# Nanobody mutations against a GNAT family acetyltransferase

The target is a GNAT family acetyltransferase from *Paucilactobacillus hokkaidonensis*.

Target sequence: MEIRKVNLKTDLSDISLVYAKSWKHAYARIIPAQYLNELVGDKWISILSKSDREMLVLDNEGQSVGVVTFGVARDSEYSSEGELMSIYLLPEYIHKGYGTKLLKKAEIRLVELGYATIYLWVLAANNSGRNFYKQQGFHVAGNQREIEIGGSNLTEIRYIKNL

Starting nanobody: QVQLQESGGGLVQTGGSLRLSCKASGRTSGIEEMAWSRQAPGKQREFVASISLIFDIIYYSGSVKGRFTVSRDNAKETVYLQMNDLKPEDSAVYYCAANEYYDATDRTKKYQYWGRGTQVTVSS

Backbone model:
């Protein structure tokens, strides 16, 4: 097991599959099953190939089994902050401390990029994710936004952390 | 390369409804996001809603959540904004906007393509 920089030429299919399987597992009781069942393994390749996100992967013997995605804020209101866009692991790799390791490596990189504060959006109904981020030193910023996925109206909550 | 045409604006009374349409034409296969913004006289342009055309995930501003909904018709290359329970403060020119796989590091939320806008006027 090692955490390394993404190789955009070889890793994107594995990473997209990590996203798809993680969504189906983590959001099974939050996002409608009809929407989740239609997620194909290559659904994220286009988004992941865009230039300004950085990715670190958890490599198990040549397979990317986890990913953290971060970089320049996508929300113009928070452009002075770095954004933690996602942390996902294949379901068989969760609850083993790998999420914490991925996050710590991403935070080191975000400090190197010059950020003093980072933020993320997390679904309000994702109690497991919210608890993980609280344990990692994030706190609620007070901002919320509304999103619609699969016909369901969901709330995201902004969390922040001073690095 | 991409043209956006809004329609469906008009005059409506408070509490009424309107449905705006934005038809995309030209080289549309690379469009990954479409959005609605609005601008009232003397005010800055304001984000209303956006839709990812990859995931069909829709984001709404807090000022319109619960009253406005976005939908699309891929066969017609059209995105809709259904506006219900309209208020005088919703009066504005409504613009459709779109991005290709453009890098989202633009801190001003500039879009590559814009329509000419359609006027919505809500009278009391």
């Amino acid at each position: 097991m090692e955490i390394r920089k993404v190789n955009l030429k070889t890793d994107l299919s594995d990473i997209s599959l990590v996203y798809a399987k993680s969504w189906k597992h983590a959001y099974a009781r939050i996002i409608p099953a009809q929407y989740l069942n239609e997620l194909v393994g290559d659904k994220w390749i286009s988004i992941l190939s865009k230039s300004d996100r950085e990715m670190l992967v958890l490599d198990n013997e040549g397979q990317s089994v986890g990913v953290v995605t971060f970089g320049v804020a996508r929300d113009s209101e928070y452009s002075s902050e770095g954004e933690l866009m996602s942390i996902y692991l294949l379901p068989e790799y969760i609850h083993k401390g790998y999420g914490t390791k991925l996050l710590k490596k991403a935070e080191i990189r975000l400090v190197e990029l010059g950020y003093a504060t980072i933020y993320l959006w997390v679904l309000a109904a994702n109690n497991s994710g919210r608890n993980f981020y609280k344990q990692q030193g994030f706190h609620v910023a007070g901002n919320q936004r509304e999103i619609e996925i699969g016909g369901s109206n969901l709330t995201e909550i902004r969390y922040i952390k001073n690095l | 390369q991409v043209q956006l045409q809004e329609s469906g604006g008009g005059l409506v009374q408070t509490g009424g409804s309107l449905r705006l349409s934005c038809k995309a034409s030209g080289r549309t296969s690379g469009i990954e996001e479409m959005a609605w913004s609005r601008q009232a006289p003397g005010k800055q342009r304001e984000f209303v809603a956006s839709i990812s055309l990859i995931f069909d995930i829709i984001y709404y501003s807090g000022s319109v959540k619960g009253r406005f909904t976005v939908s699309r018709d891929n066969a017609k290359e059209t995105v809709y904004l259904q506006m219900n329970d309209l208020k005088p403060e919703d009066s504005a020119v409504y613009y459709c906007a779109a991005n290709e796989y453009y890098d989202a590091t633009d801190r001003t939320k500039k879009y590559q393509y814009w329509g000419r806008g359609t006027q919505v006027t809500v009278s009391s």

Every statement about binding here comes from a prediction, with structures and outcomes alike computed rather than measured.

## CDR2 and the target's helices

The first mutant combines I54→L in CDR2 with T108→R in CDR3, and predicted binding is greatly reduced. Binder I54 makes a backbone hydrogen bond to target K43, whereas leucine bonds to target W44 and rests against W44 and I47. The nanobody shifts, and its E32 trades target S46 and K50 for R53. Binder T108 only grazes target S76, and the arginine finds no lasting partner. Either mutation could be responsible. The starting design remains the template, the best design so far on which each mutant is built.

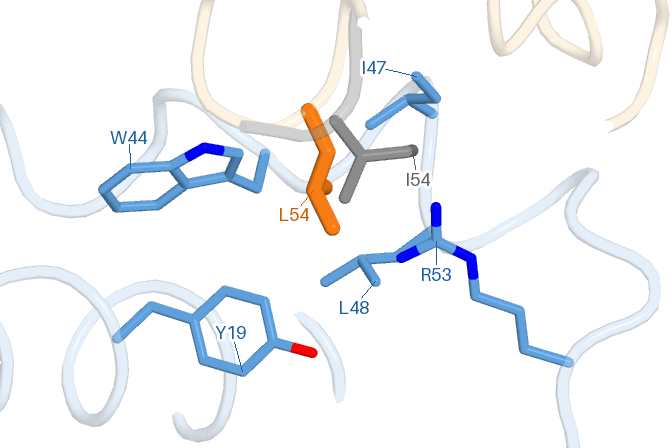
I54→L near target Y19, W44, I47, L48 and R53, with the old binder laid onto the new pose, the old side chain gray, the new one orange and target residues blue. These views use one predicted model apiece and draw its polar contacts as dashes; the discussion ignores those that don't recur across predictions.

I57→L, alone in CDR2, gives a far poorer predicted binder. The isoleucine sits against target W23 and I149, while the leucine mutant cannot be placed reliably. The two side chains share size and hydrophobicity, so the position of the branch probably matters.

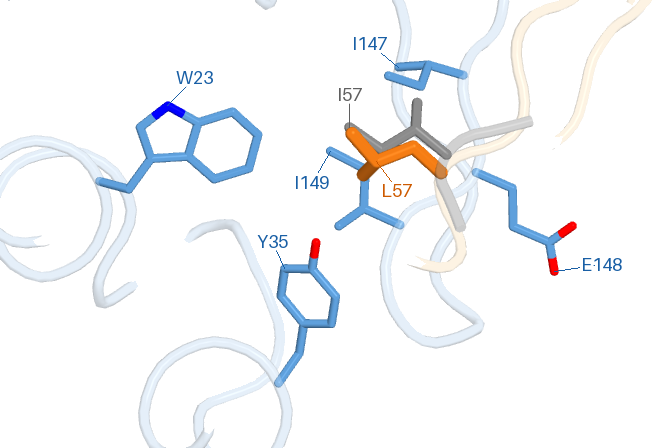
I57→L with target W23, Y35, I147, E148 and I149.

## CDR3 and the CDR2 strand

With D56→H in CDR2 and Y101→L in CDR3, predicted binding is essentially unchanged. Binder residue 56 only brushes target E148 in either form. Leucine at 101 keeps little of the tyrosine's packing against target K50, and binder E32 loses its hydrogen bond to target S46. These contacts appear to contribute little, and the template stays as it is.

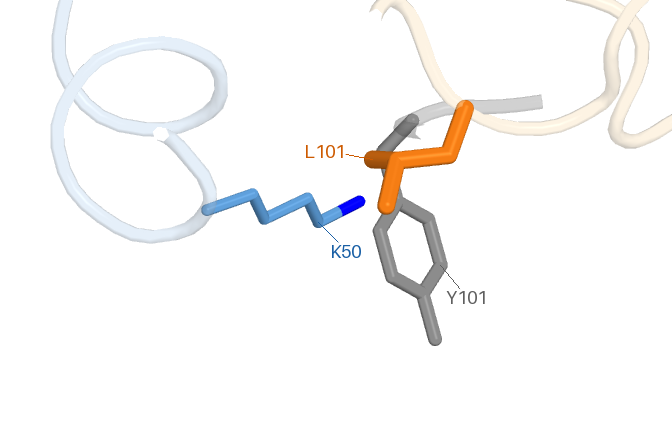
Y101→L beside target K50.

Predicted affinity decreases sharply with K109→L in CDR3. The lysine has only a glancing contact with target S76, and leucine holds none. Yet the pose moves, separating binder E32 from target S46 and K50 and switching the backbone bond of binder I54 from target K43 to W44. The local contacts do not explain so large an effect.

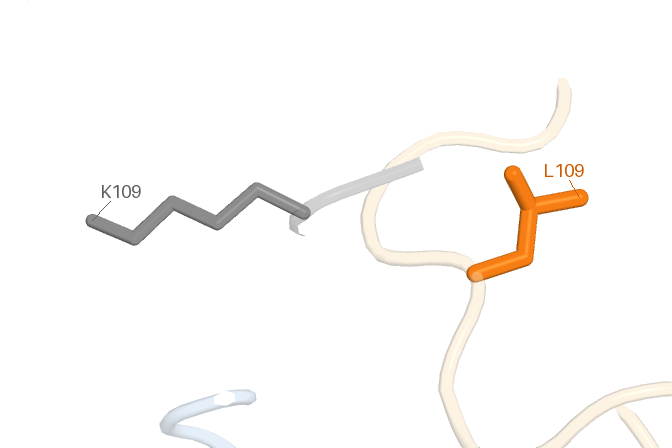
K109→L with the old binder laid onto the new pose and no target residue near enough to draw.

Pairing I58→H in CDR2 with R107→H in CDR3 is expected to hurt badly. Histidine at 58 preserves the backbone pairing and packing with target E148 and adds a hydrogen bond to it. Binder residue 107 loses faint contacts with target V72 and S76, while binder E100 gains a backbone bond to target K50. These contacts look harmless and leave the result unexplained.

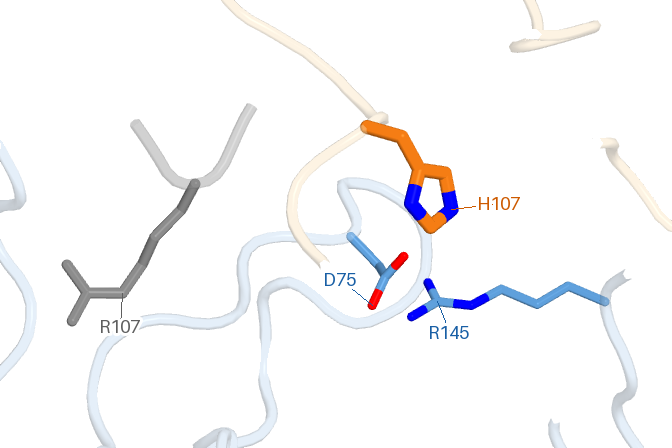
R107→H near target D75 and R145, with the old binder laid onto the new pose.

D103→N with R107→M, both in CDR3, strongly reduces predicted binding. Asparagine removes a negative charge close to target D52, and methionine settles against target V72. Both seem locally favorable, but the nanobody moves: its E32 loses the salt bridge to target K50, and its F55 leaves target K43 and I47 for Y19 and W23. That rearrangement may outweigh the local gains.

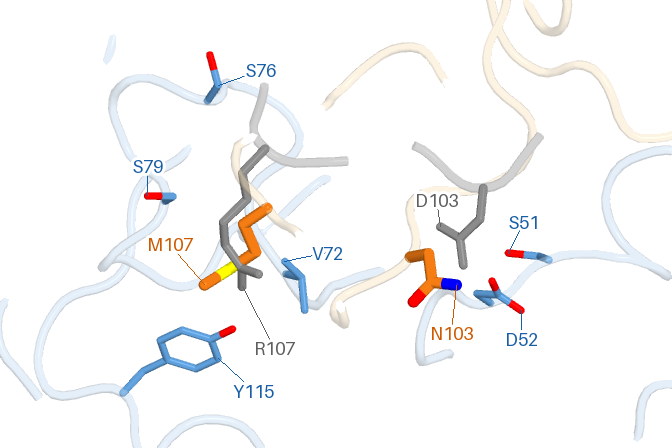
R107→M and D103→N among target S51, D52, V72, S76, S79 and Y115.

## The hydrophobic patch and the loop at target D52

The mutant carrying F55→Y in CDR2 and T105→D in CDR3 is a much poorer predicted binder. In the template, F55 lies against target K43, W44 and I47, and T105 hydrogen-bonds to target D52. The mutant has no dependable pose. A hydroxyl in a largely nonpolar site and an acid beside another acid are both plausible costs, which this pair cannot separate.

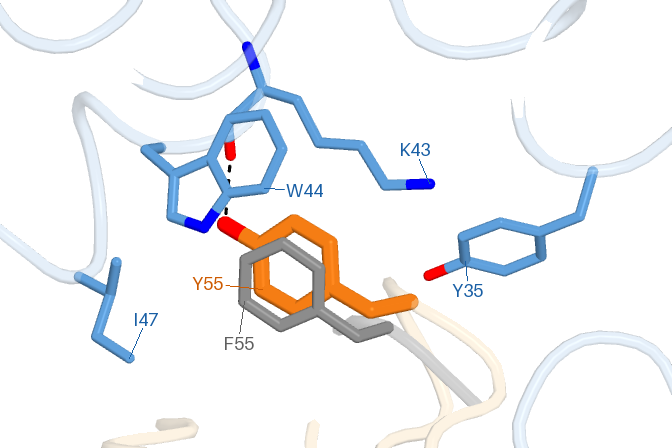
F55→Y with target Y35, K43, W44 and I47.

I57→Y in CDR2 causes a large decrease in predicted affinity. No trustworthy arrangement replaces the isoleucine's packing with target W23 and I149. As with leucine, a mismatch in shape is a reasonable inference, here with extra bulk and a polar tip.

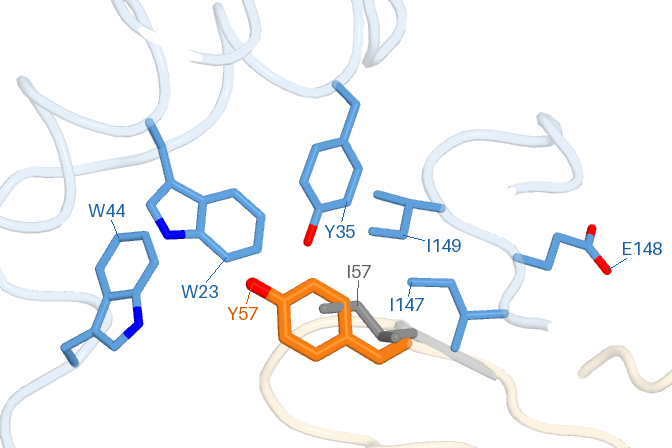
I57→Y laid onto the earlier pose, with target W23, Y35, W44, I147, E148 and I149.

Together, D103→A and K109→R in CDR3 leave predicted binding far below the template's. Alanine removes the charge near target D52 and just reaches target R74, while arginine loses the lysine's light touch on target S76. In the shifted pose, binder E32 lies against target I47 and gives up S46 and K50. Neither mutation can be blamed alone.

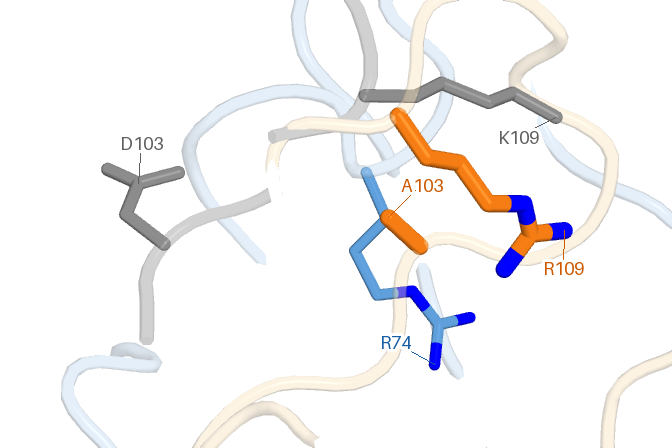
D103→A and K109→R with target R74, the old binder laid onto the new pose.

I57→F in CDR2 is expected to hurt considerably. The ring keeps target W23 and I149 and also reaches Y35 and I147. However, the pose shifts, binder Y59 comes off target R145, and framework residue Y60 loses its backbone pairing with target E146. The larger side chain seems to gain packing at the expense of the neighboring strand, and new CDR3 contacts with target R74 do not make up for it.

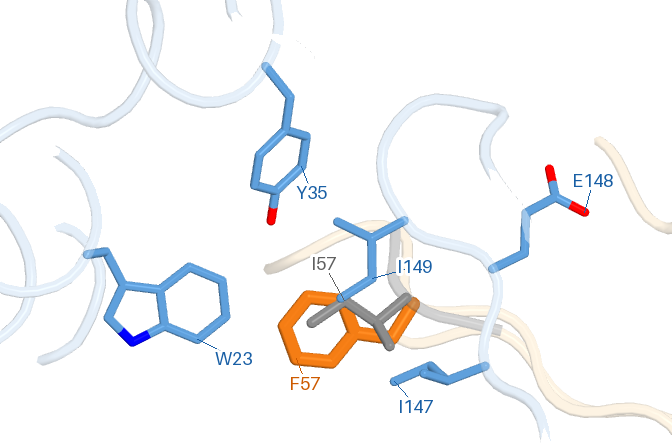
I57→F with target W23, Y35, I147, E148 and I149.

On its own, D103→S in CDR3 greatly reduces predicted binding. Serine removes the like-charge pairing with target D52 and merely skims target V72. The nanobody moves, its E32 losing target S46 and K50 and its F55 losing target K43. Every mutant that replaces D103 shifts and loses the K50 salt bridge, suggesting that this aspartate helps hold the pose despite its acidic neighbor.

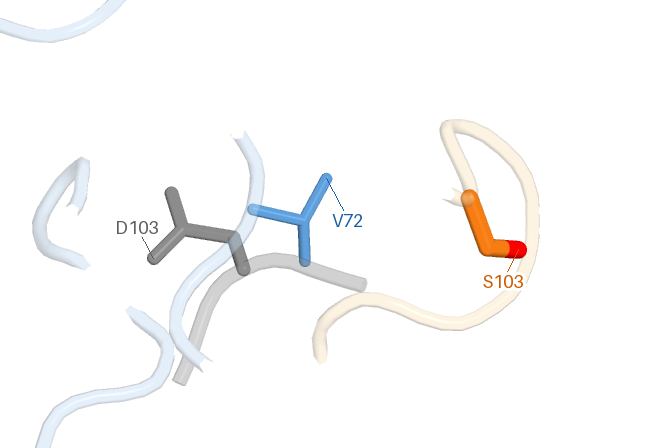
D103→S near target V72, with the old binder laid onto the new pose.

## Around target K50

E32→D in CDR1 improves predicted binding. The shorter acid keeps the salt bridge with target K50 and gives up the hydrogen bond to target S46. Aspartate has less flexibility to lose on binding, which may make the bridge cheaper to form, though the contacts alone show no gain. This mutant becomes the template.

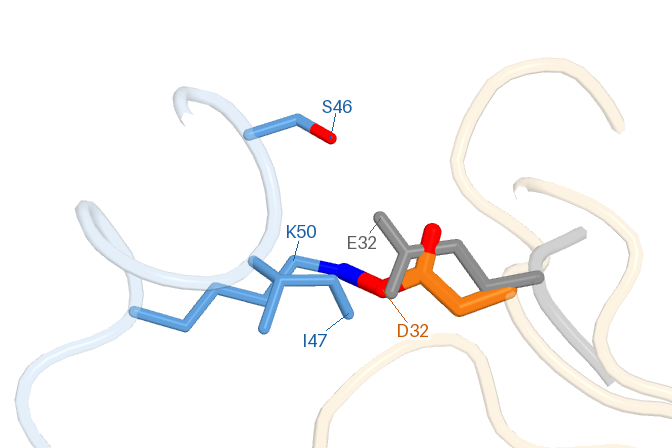
E32→D with target S46, I47 and K50.

Adding Y101→R and D106→Q in CDR3 increases predicted affinity. In the current template, Y101 only grazes target D52. The arginine lies near target K50, nominally a repulsion, and binder residue 106 has no stable contact before or after. The benefit may be indirect, since binder Y102 now packs against target D52 and V72, and binder K109 against target R74. Both mutations are carried forward, their separate contributions unknown.

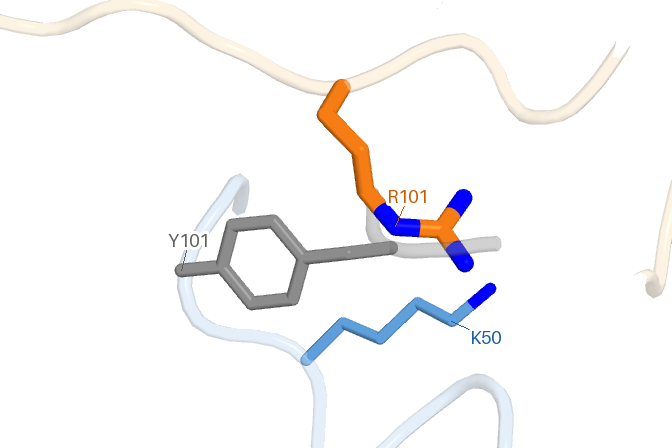
Y101→R beside target K50, with the old binder laid onto the new pose.

## CDR2 side chains and the loop at target S76

With I57→R in CDR2, predicted affinity falls steeply. The isoleucine's contacts with target W23 and I149 give way to a complex that cannot be modelled with confidence. A long, charged side chain probably suits this nonpolar site poorly, and like the other replacements it lacks isoleucine's branch next to the backbone.

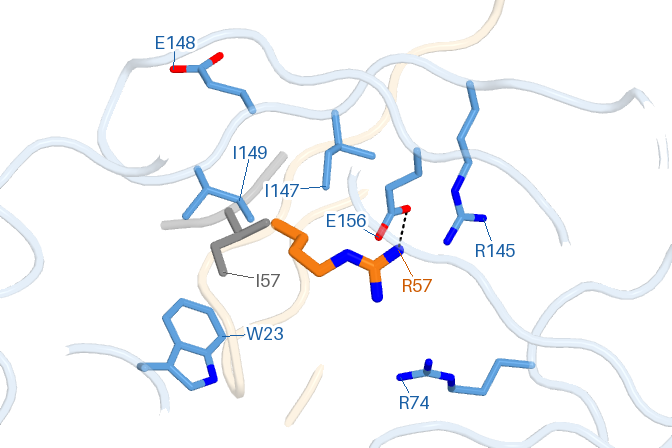
I57→R with target W23, R74, R145, I147, E148, I149 and E156.

F55→Y, now without a partner mutation, makes a far poorer predicted binder. The CDR2 phenylalanine forms a backbone hydrogen bond to target Y35 and lies against target K43 and W44, while the tyrosine mutant's placement is uncertain. On this template the added hydroxyl is enough to do the damage, perhaps because it is crowded or buried without a partner.

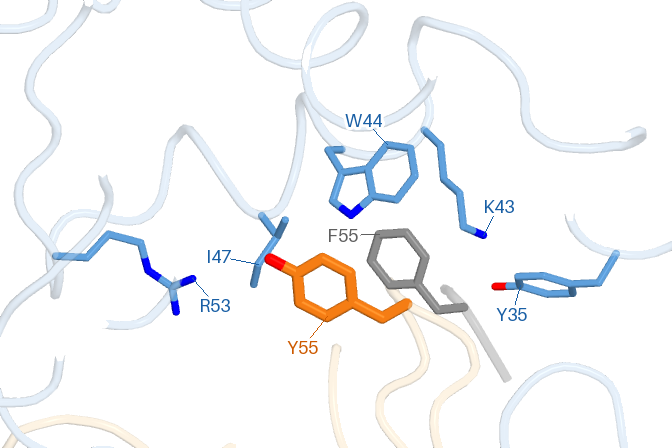
F55→Y with target Y35, K43, W44, I47 and R53.

R107→D reverses a charge in CDR3 and yields a better predicted binder. The arginine has no persistent contact in this template, whereas aspartate hydrogen-bonds to target S76. The pose adjusts so that binder I57 also meets target I147, and binder Y59 hydrogen-bonds to target R145 and E156. The packing recently gained by binder Y102 and K109 is lost, but the new bond and closer fit along the strand appear to be worth more. The mutation is kept.

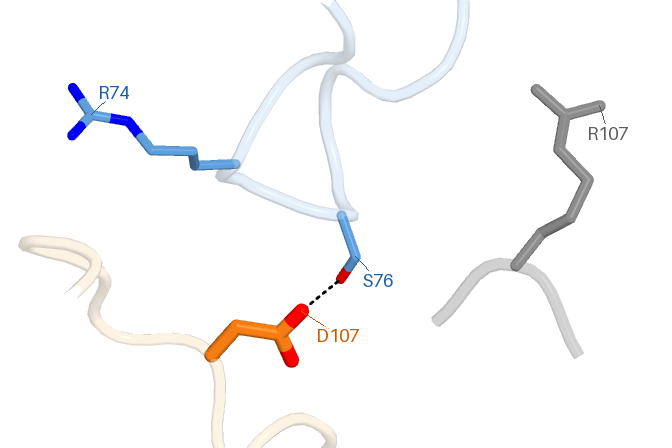
R107→D near target R74 and S76, with the old binder laid onto the new pose.

## The whole interface

The best design carries E32→D, Y101→R, D106→Q and R107→D, and its predicted binding is greatly improved over the start, with a confidently modelled interface.

Final nanobody: QVQLQESGGGLVQTGGSLRLSCKASGRTSGIDEMAWSRQAPGKQREFVASISLIFDIIYYSGSVKGRFTVSRDNAKETVYLQMNDLKPEDSAVYYCAANERYDATQDTKKYQYWGRGTQVTVSS

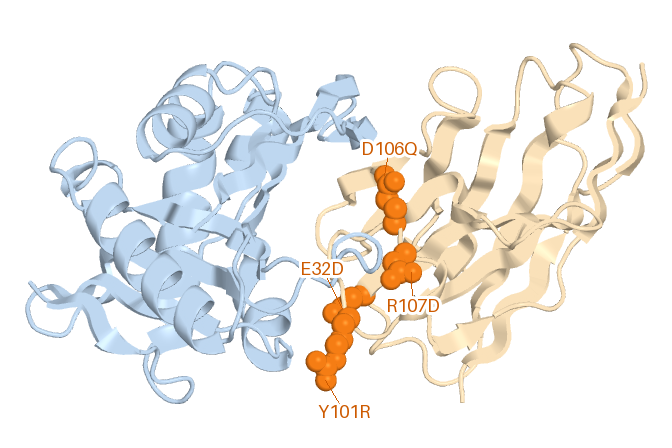
The final complex, with the target pale blue, the binder pale orange and the side chains that differ from the start as orange spheres.

The predictions favor a binder with a precisely shaped hydrophobic CDR2: phenylalanine at 55 against target K43, W44 and I47, and isoleucine at 57 against target W23, I147 and I149. Alongside these, binder I58 and Y60 pair through the backbone with target E148 and E146, and binder Y59 supplies a ring for packing and hydrogen bonds to target R145 and E156.

Around that core, they favor short acids. Binder D32 forms a salt bridge with target K50, binder D103 ends up in one with target R53, and binder D107 hydrogen-bonds to target S76. Arginine at 101 and glutamine at 106 are supported only as a pair.

They disfavor tyrosine at binder position 55, leucine, arginine or the aromatics tried at 57, removal of the acid at 103, and leucine at 109. Extra local contacts or relief of an apparent repulsion are not expected to help when the binder also loses its salt bridge to target K50 or its backbone pairing with the target's strand.